# A nanobody against a Bacillales DNA-binding protein

The starting design is a nanobody that sits across two helical stretches of a DNA-binding protein from Bacillales.

Target sequence: MQRTVITPPEAAEFLGIHKETVYIMCRTNRLPHFRVGKKIYFRVDSLNEWINKQINESVQPINEEEA

Starting nanobody: QVQLVESGGGSVQAGGSLRLSCAASGNTSIIKRMGWFRQAPGKEREGVAALATRIEIAYYADSVKGRFTVSLDNAKNTVYLQMNSLKPEDTALYYCAARKSPYRGTINLFMGYDYWGQGTQVTVSA

Predicted starting complex, target first:
């Protein structure tokens, strides 16, 4: 069940964005990733942390700031 | 058409554990994501965990990370939420939801859910 490393197509599916966007974001250093040779990979825990930051910073999380 | 039924809710003391189940029926092959949400009295519904079903990768909200775990039983079309180290703040009505669209053009993994269960209550006493 617990996968630790995924590929760009898998990251695209997980994030809900197109693969080309994933590659662009890696190239511009806007998405946490690492390389083995020319190939790009992602740590699932790093993506989780990054998503949490994006949701909190966009002020669009499902939360109750006004609750 | 997809139907979702939650079960496994109940009352526990702080520090306890519960396992919620979400059984999916109908045309389940169209489901691309499963999510768990919760709503406490007087608060807006919030996302707890989201699972990309094909690759079985889950995302967790910060408030539950390390304590809650999502798992999938494909043979039973059932998603589980194992909740450990429960706190009174986890008290809420918990919902299961399913999403058929793989792409939204945004990274908000708690948006765009098409099918919802009725919810199961979780109460954590101090």
């Amino acid at each position: 069940m617990q996968r630790t490393v995924i590929t760009p197509p898998e990251a695209a599916e997980f994030l809900g964005i197109h693969k080309e966007t994933v590659y662009i974001m890696c190239r511009t250093n806007r998405l946490p990733h690492f390389r083995v040779g020319k190939k790009i990979y992602f740590r699932v825990d790093s993506l989780n942390e990054w998503i949490n930051k994006q949701i909190n910073e966009s002020v669009q999380p499902i939360n109750e700031e006004e609750a | 058409q997809v139907q979702l039924v939650e079960s496994g809710g109940g009352s526990v003391q702080a520090g306890g554990s519960l396992r919620l189940s979400c059984a999916a029926s109908g045309n389940t092959s169209i489901i691309k994501r499963m999510g768990w949400f919760r709503q406490a009295p007087g608060k807006e519904r919030e996302g707890v965990a989201a699972l990309a079903t094909r690759i079985e990768i889950a995302y967790y909200a910060d408030s539950v990370k390390g304590r809650f775990t999502v798992s999938l039983d494909n043979a039973k079309n059932t998603v589980y939420l194992q909740m450990n180290s429960l706190k009174p703040e986890d008290t809420a009505l918990y919902y299961c939801a399913a999403r058929k669209s793989p792409y939204r053009g945004t990274i908000n993994l708690f948006m765009g859910y098409d099918y919802w269960g009725q919810g199961t209550q979780v109460t954590v006493s101090a």

CDR2 lies over the target's Glu13 and Phe14 and reaches the helix bearing Asn48 and Asn52, while CDR3 meets the Gly16 loop and Trp50. Numbering is sequential along each chain rather than antibody-style, and every swap is in the binder. All structures and binding effects here are predicted; none are measured.

## The CDR loops around Glu13 and Trp50

Round 1 tries A58L/I107S. The binder's Ala58 hydrogen-bonds through its backbone to target Asn48, and its Ile107 rests on target Trp50 and Gln54. Predicted affinity turns out far lower, and the variant cannot be placed reliably. Leucine may crowd the interface, or serine may give up useful hydrophobic contact.

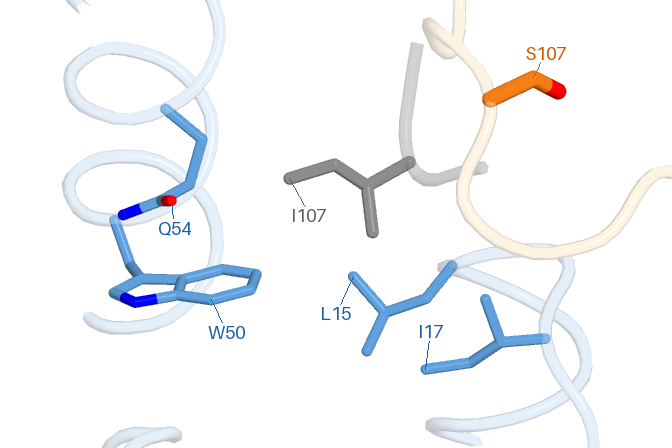
I107S, overlaid on the earlier pose, with the old side chain gray, the new one orange and target Leu15, Ile17, Trp50 and Gln54 blue. Here and below, any dashes link polar atoms that lie close in one sampled model; the text follows the consensus of the predictions, so the two can differ.

Round 2 tries R33A/I57V. The binder's Arg33 hydrogen-bonds to the backbone of target Glu13 and Phe14, and its Ile57 contacts target Arg3, Ile6, Phe14 and Val44. Computationally, this variant binds much less favorably than the running best. Its position is uncertain, and either shortened side chain could be responsible.

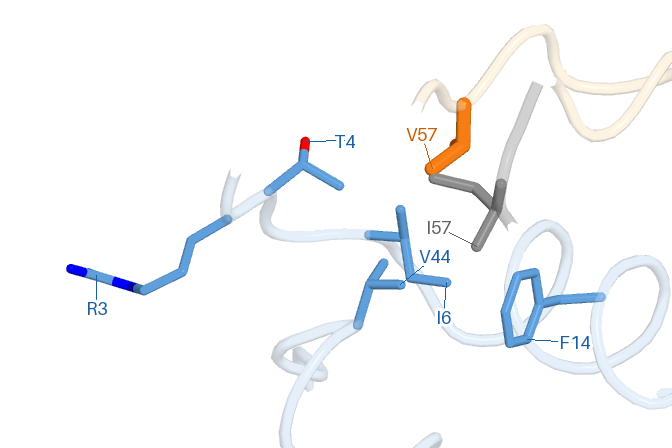
I57V beside target Arg3, Ile6, Phe14 and Val44.

Round 3, R33V/Y103Q, replaces the same arginine along with binder Tyr103, which lies against target Gly16 and Ile17. The prediction is that binding is down. No dependable pose emerges. Valine cannot donate arginine's hydrogen bonds and glutamine lacks tyrosine's ring, so both may contribute.

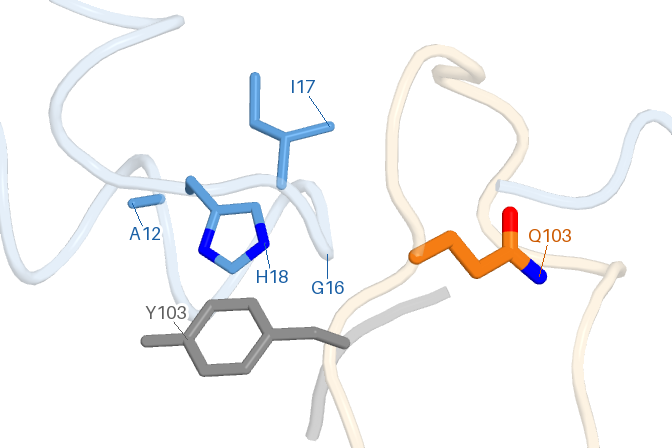
Y103Q beside target Gly16, Ile17 and His18.

Round 4 tries R54K, where the binder's Arg54 leans on target Glu13 and forms a salt bridge with it. Versus the running best, the variant is predicted to bind about equally well, and it is not kept. Lysine still touches Glu13, but the bridge disappears, as does a backbone hydrogen bond between binder Gly105 and target Gly16. This particular bridge seems dispensable.

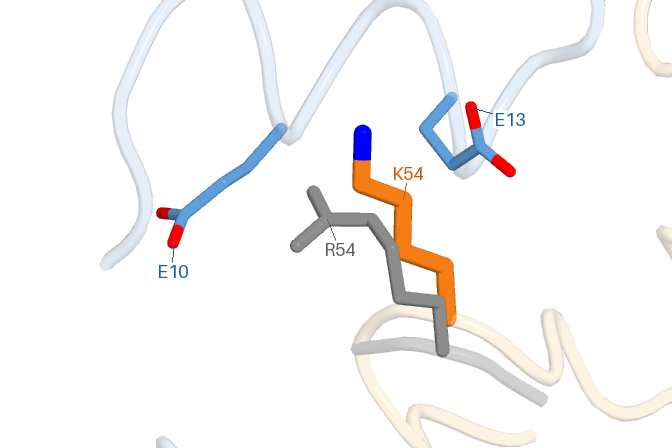
R54K beside target Glu10 and Glu13.

Round 5 tries I55T/I107Y. The binder's Ile55 nestles against target Glu10, Glu13 and Phe14, and its Ile107 against Trp50 and Gln54. Predicted binding weakens sharply relative to the running best. With no trustworthy pose, threonine's polarity and tyrosine's bulk both remain possible causes.

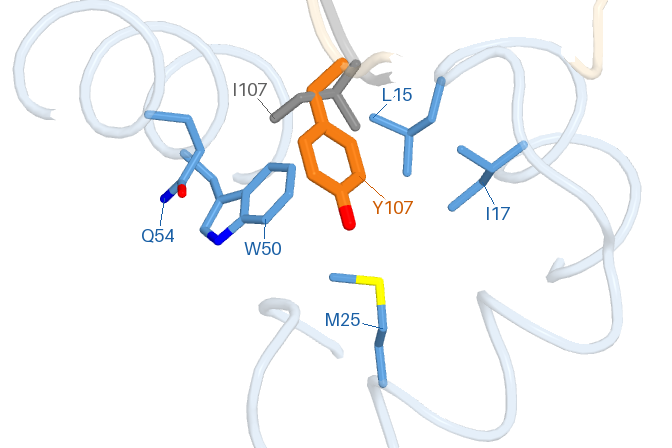
I107Y beside target Leu15, Ile17, Trp50 and Gln54.

Round 6, R54N/I57M, changes the binder's arginine at target Glu13 and its isoleucine at target Phe14 and Val44. Computed affinity comes out far lower, and the binder's placement is unresolved. Asparagine removes a positive charge beside an acidic residue, while flexible methionine may fit less snugly than isoleucine.

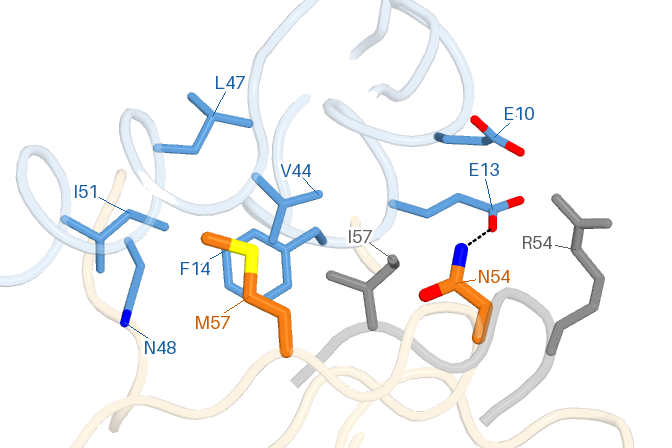
R54N/I57M beside target Glu10, Glu13, Phe14 and Val44.

Round 7 tries R54K/P102R. The binder's Arg54 holds its salt bridge to target Glu13, while its Pro102 only grazes Glu13 and Gly16. In the model, this variant binds more favorably and becomes the running best. Lys54 still touches Glu13, and Arg102 now forms a bridge to it. The pose shifts: binder Ala58 trades its backbone bond to target Asn48 for one to Gln2, and binder Gly105 and Leu109 release target Gly16 and Phe14, respectively. Since R54K alone made little difference, the gain probably comes from Arg102 pairing with the glutamate.

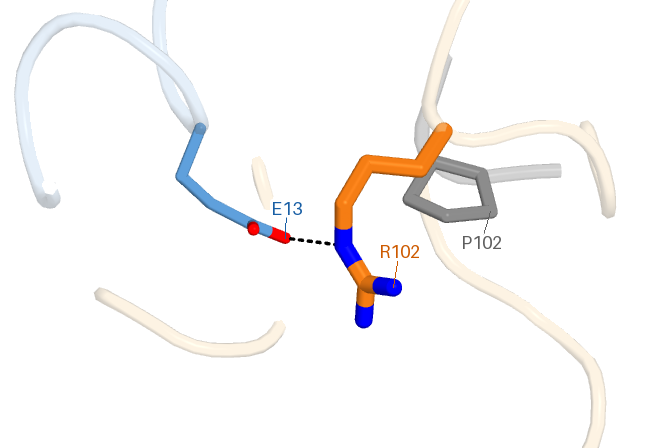
P102R beside target Glu13.

## The Asn48–Ile55 helix and the Phe14 patch

Round 8 tries Y59M/I107L. The binder's Tyr59 spans target Phe14, Asn48, Ile51, Asn52 and Ile55, hydrogen-bonding to Asn52. Its Ile107 now contacts target Leu15, Ile17 and Trp50. The computed call is that binding is down. Met59 retains only Phe14 and Asn48, Leu107 exchanges Ile17 for Ile51, and binder Tyr103 leaves target Ile17 and His18. Losing the broad ring is a plausible cause, though the swaps are not separated.

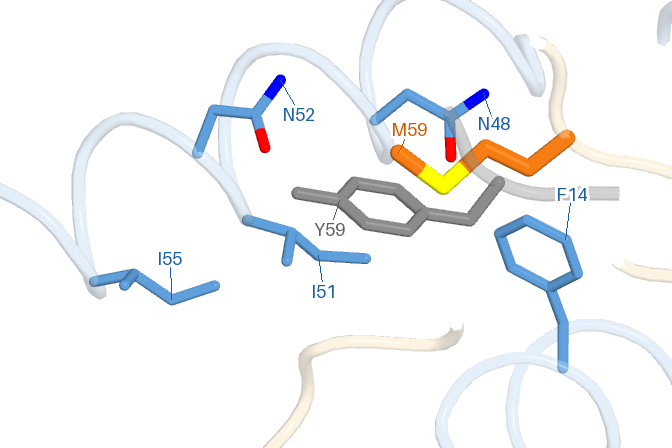
Y59M beside target Phe14, Asn48, Ile51, Asn52 and Ile55.

Round 9 tries I55T alone, at the binder's contact with target Glu10, Glu13 and Phe14. Against the running best, it is expected to be a much weaker binder, and its pose cannot be pinned down. Threonine is branched like isoleucine but smaller and polar, suggesting that this spot needs hydrophobic bulk. This swap may also account for round 5.

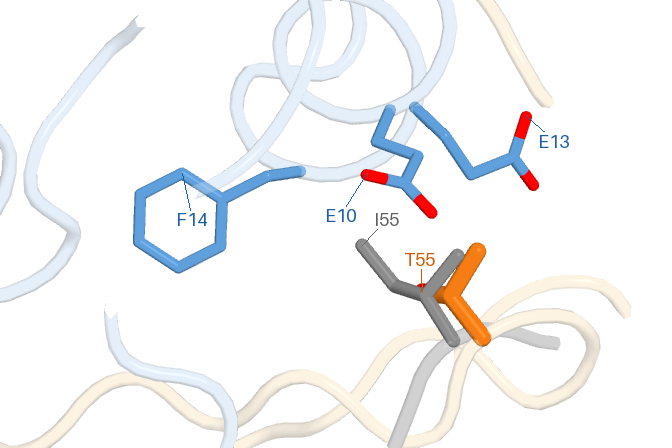
I55T beside target Glu10, Glu13 and Phe14.

Round 10, Y59F, removes the hydroxyl from the binder tyrosine that covers target Phe14 and the Asn48–Ile55 stretch and hydrogen-bonds to Asn52. Predicted binding improves, and this becomes the running best. Phe59 keeps all the packing without the hydrogen bond. Binder Asn108 also gains target Ile55, while binder Ile107 exchanges target Ile17 for Ile62. The ring appears to be what matters, perhaps because burying a hydroxyl costs more than its bond repays.

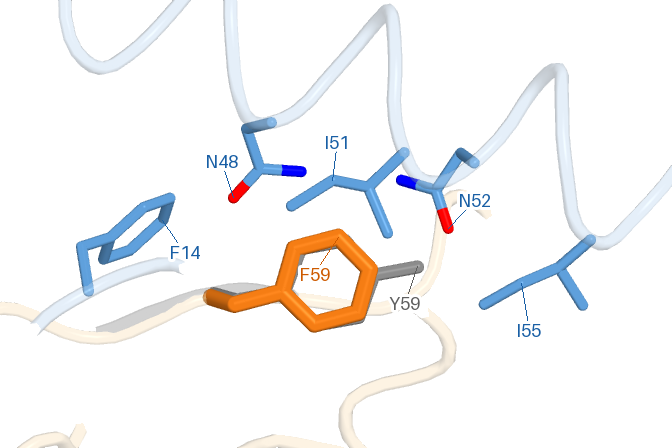
Y59F beside target Phe14, Asn48, Ile51, Asn52 and Ile55.

## CDR3 and the Glu13–Gly16 turn

Round 11 tries I55L/R104V. The binder's Ile55 sits on target Glu10, Glu13 and Phe14, while its Arg104 just brushes target Gly16 and Ala67. Modelled affinity turns out far lower. Leu55 keeps the same neighbors, Val104 skims Gly16, and binder Ile107 loses target Ile62. These small changes do not explain so large a drop.

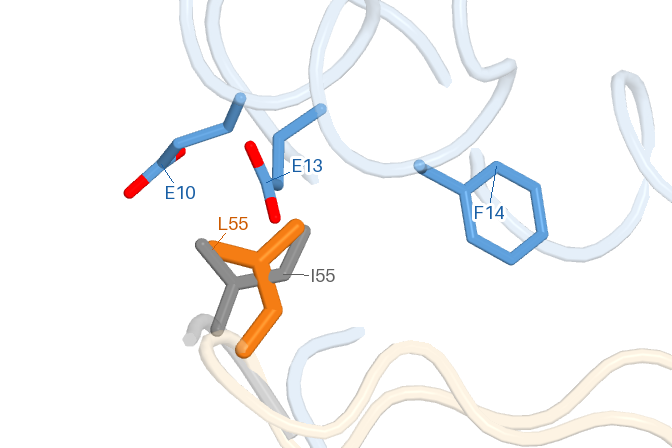
I55L beside target Glu10, Glu13 and Phe14.

Round 12, R104Y/M111G, replaces that lightly engaged arginine and binder Met111, which has no consistent target partner. Computationally, the variant binds far less favorably than the running best. Tyr104 gains a backbone hydrogen bond to target Gly16 and Gly111 makes no lasting contact, while binder Lys54 and Asn108 lose target Glu13 and Ile55, respectively. Glycine might loosen the loop, or tyrosine might reposition it.

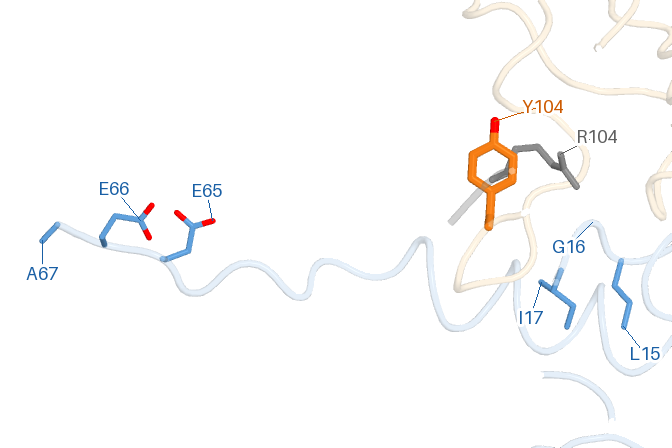
R104Y beside target Leu15, Gly16, Ile17 and Glu65–Ala67.

Round 13 tries R33T alone, replacing the binder arginine that hydrogen-bonds to the backbone of target Glu13 and Phe14. The prediction is that binding is sharply down. Thr33 makes no persistent contact, and new packing elsewhere on target Phe14 and Ile6 does not compensate. Arginine probably supplies both reach and donors for the backbone carbonyls at this helix end, which also fits the losses with alanine and valine.

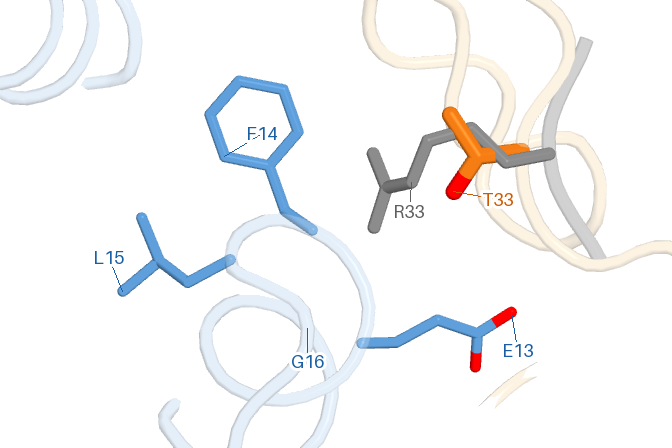
R33T beside target Glu13, Phe14, Leu15 and Gly16.

Round 14 tries G105I/G112N. The binder's Gly105 now only grazes target Asn63 and Glu64, and its Gly112 has no regular partner. Versus the running best, the variant is predicted to be the weaker binder. Neither new residue engages the target, although binder Phe110 gains target Ile55. The contacts offer no explanation, but the loop may need a backbone shape that glycine allows.

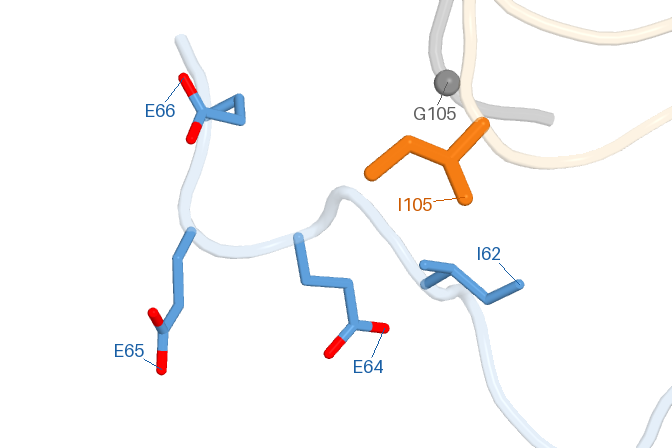
G105I beside target Ile62, Glu64, Glu65 and Glu66.

Round 15 tries A52V/F110P. The binder's Ala52 touches target Glu13, while its Phe110 has no stable target contact. Predicted binding weakens greatly, and no clear pose is found. Valine may be too large for the gap, or proline may distort CDR3.

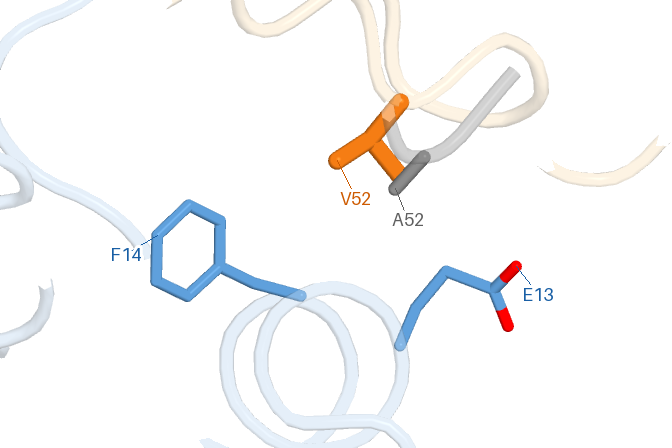
A52V beside target Glu13 and Phe14.

Round 16 tries R104L/I107L. The binder's Arg104 brushes target Gly16 and Ala67, and its Ile107 rests on target Trp50 and Ile62. Predicted affinity turns out higher, and both swaps are kept. Leu104 only skims Gly16, while Leu107 contacts Trp50 and Ile51. Leucine's shape may suit that hydrophobic helix face, but neither swap is tested alone, and I107L also appeared in round 8's loss alongside Y59M.

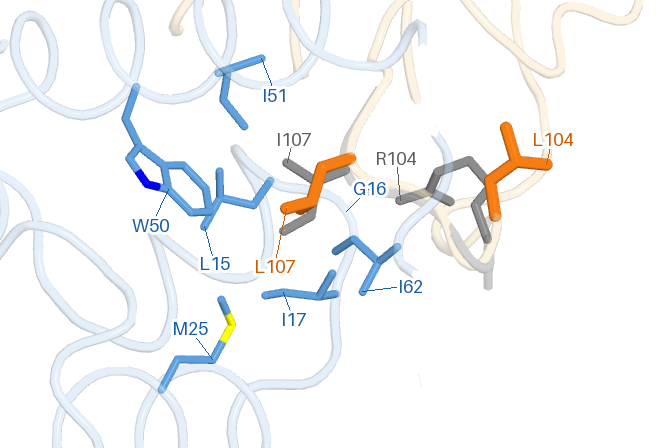
R104L/I107L beside target Leu15, Gly16, Trp50, Ile51 and Ile62.

## The interface as a whole

The best design carries R54K/Y59F/P102R/R104L/I107L. It has a confidently modelled interface and is predicted to bind far better than the start.

Final nanobody: QVQLVESGGGSVQAGGSLRLSCAASGNTSIIKRMGWFRQAPGKEREGVAALATKIEIAFYADSVKGRFTVSLDNAKNTVYLQMNSLKPEDTALYYCAARKSRYLGTLNLFMGYDYWGQGTQVTVSA

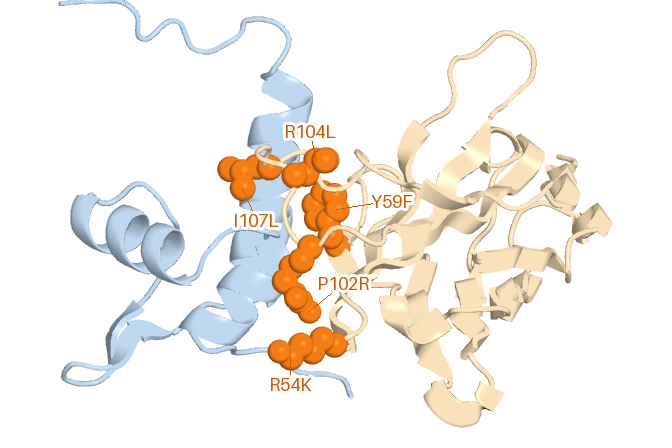
The final complex, with the target pale blue, the binder pale orange and side chains that differ from the start as orange spheres.

Around the target's Glu13, the predictions favor positive side chains: binder Arg33 to reach the backbone, Arg102 to form a salt bridge, and Lys54 alongside. Over target Phe14, they favor hydrophobic cover from binder Ile55 and Ile57, with Phe59 extending a ring onto the neighboring helix.

The favored design also sets binder Leu107 and Leu109 against the target's Leu15, Trp50 and Ile51 patch, and binder Tyr103 on the Gly16–His18 loop. Binder Tyr60 and Asp62 supply hydrogen bonds to the target's helical asparagines, though neither was varied.

The clearest things to avoid are a short side chain at binder position 33 and a small polar one at 55. On the weaker evidence of paired swaps, the predictions also argue against removing the ring at 59 or 103, enlarging Ala52 or Ala58, and adding or removing glycines in CDR3.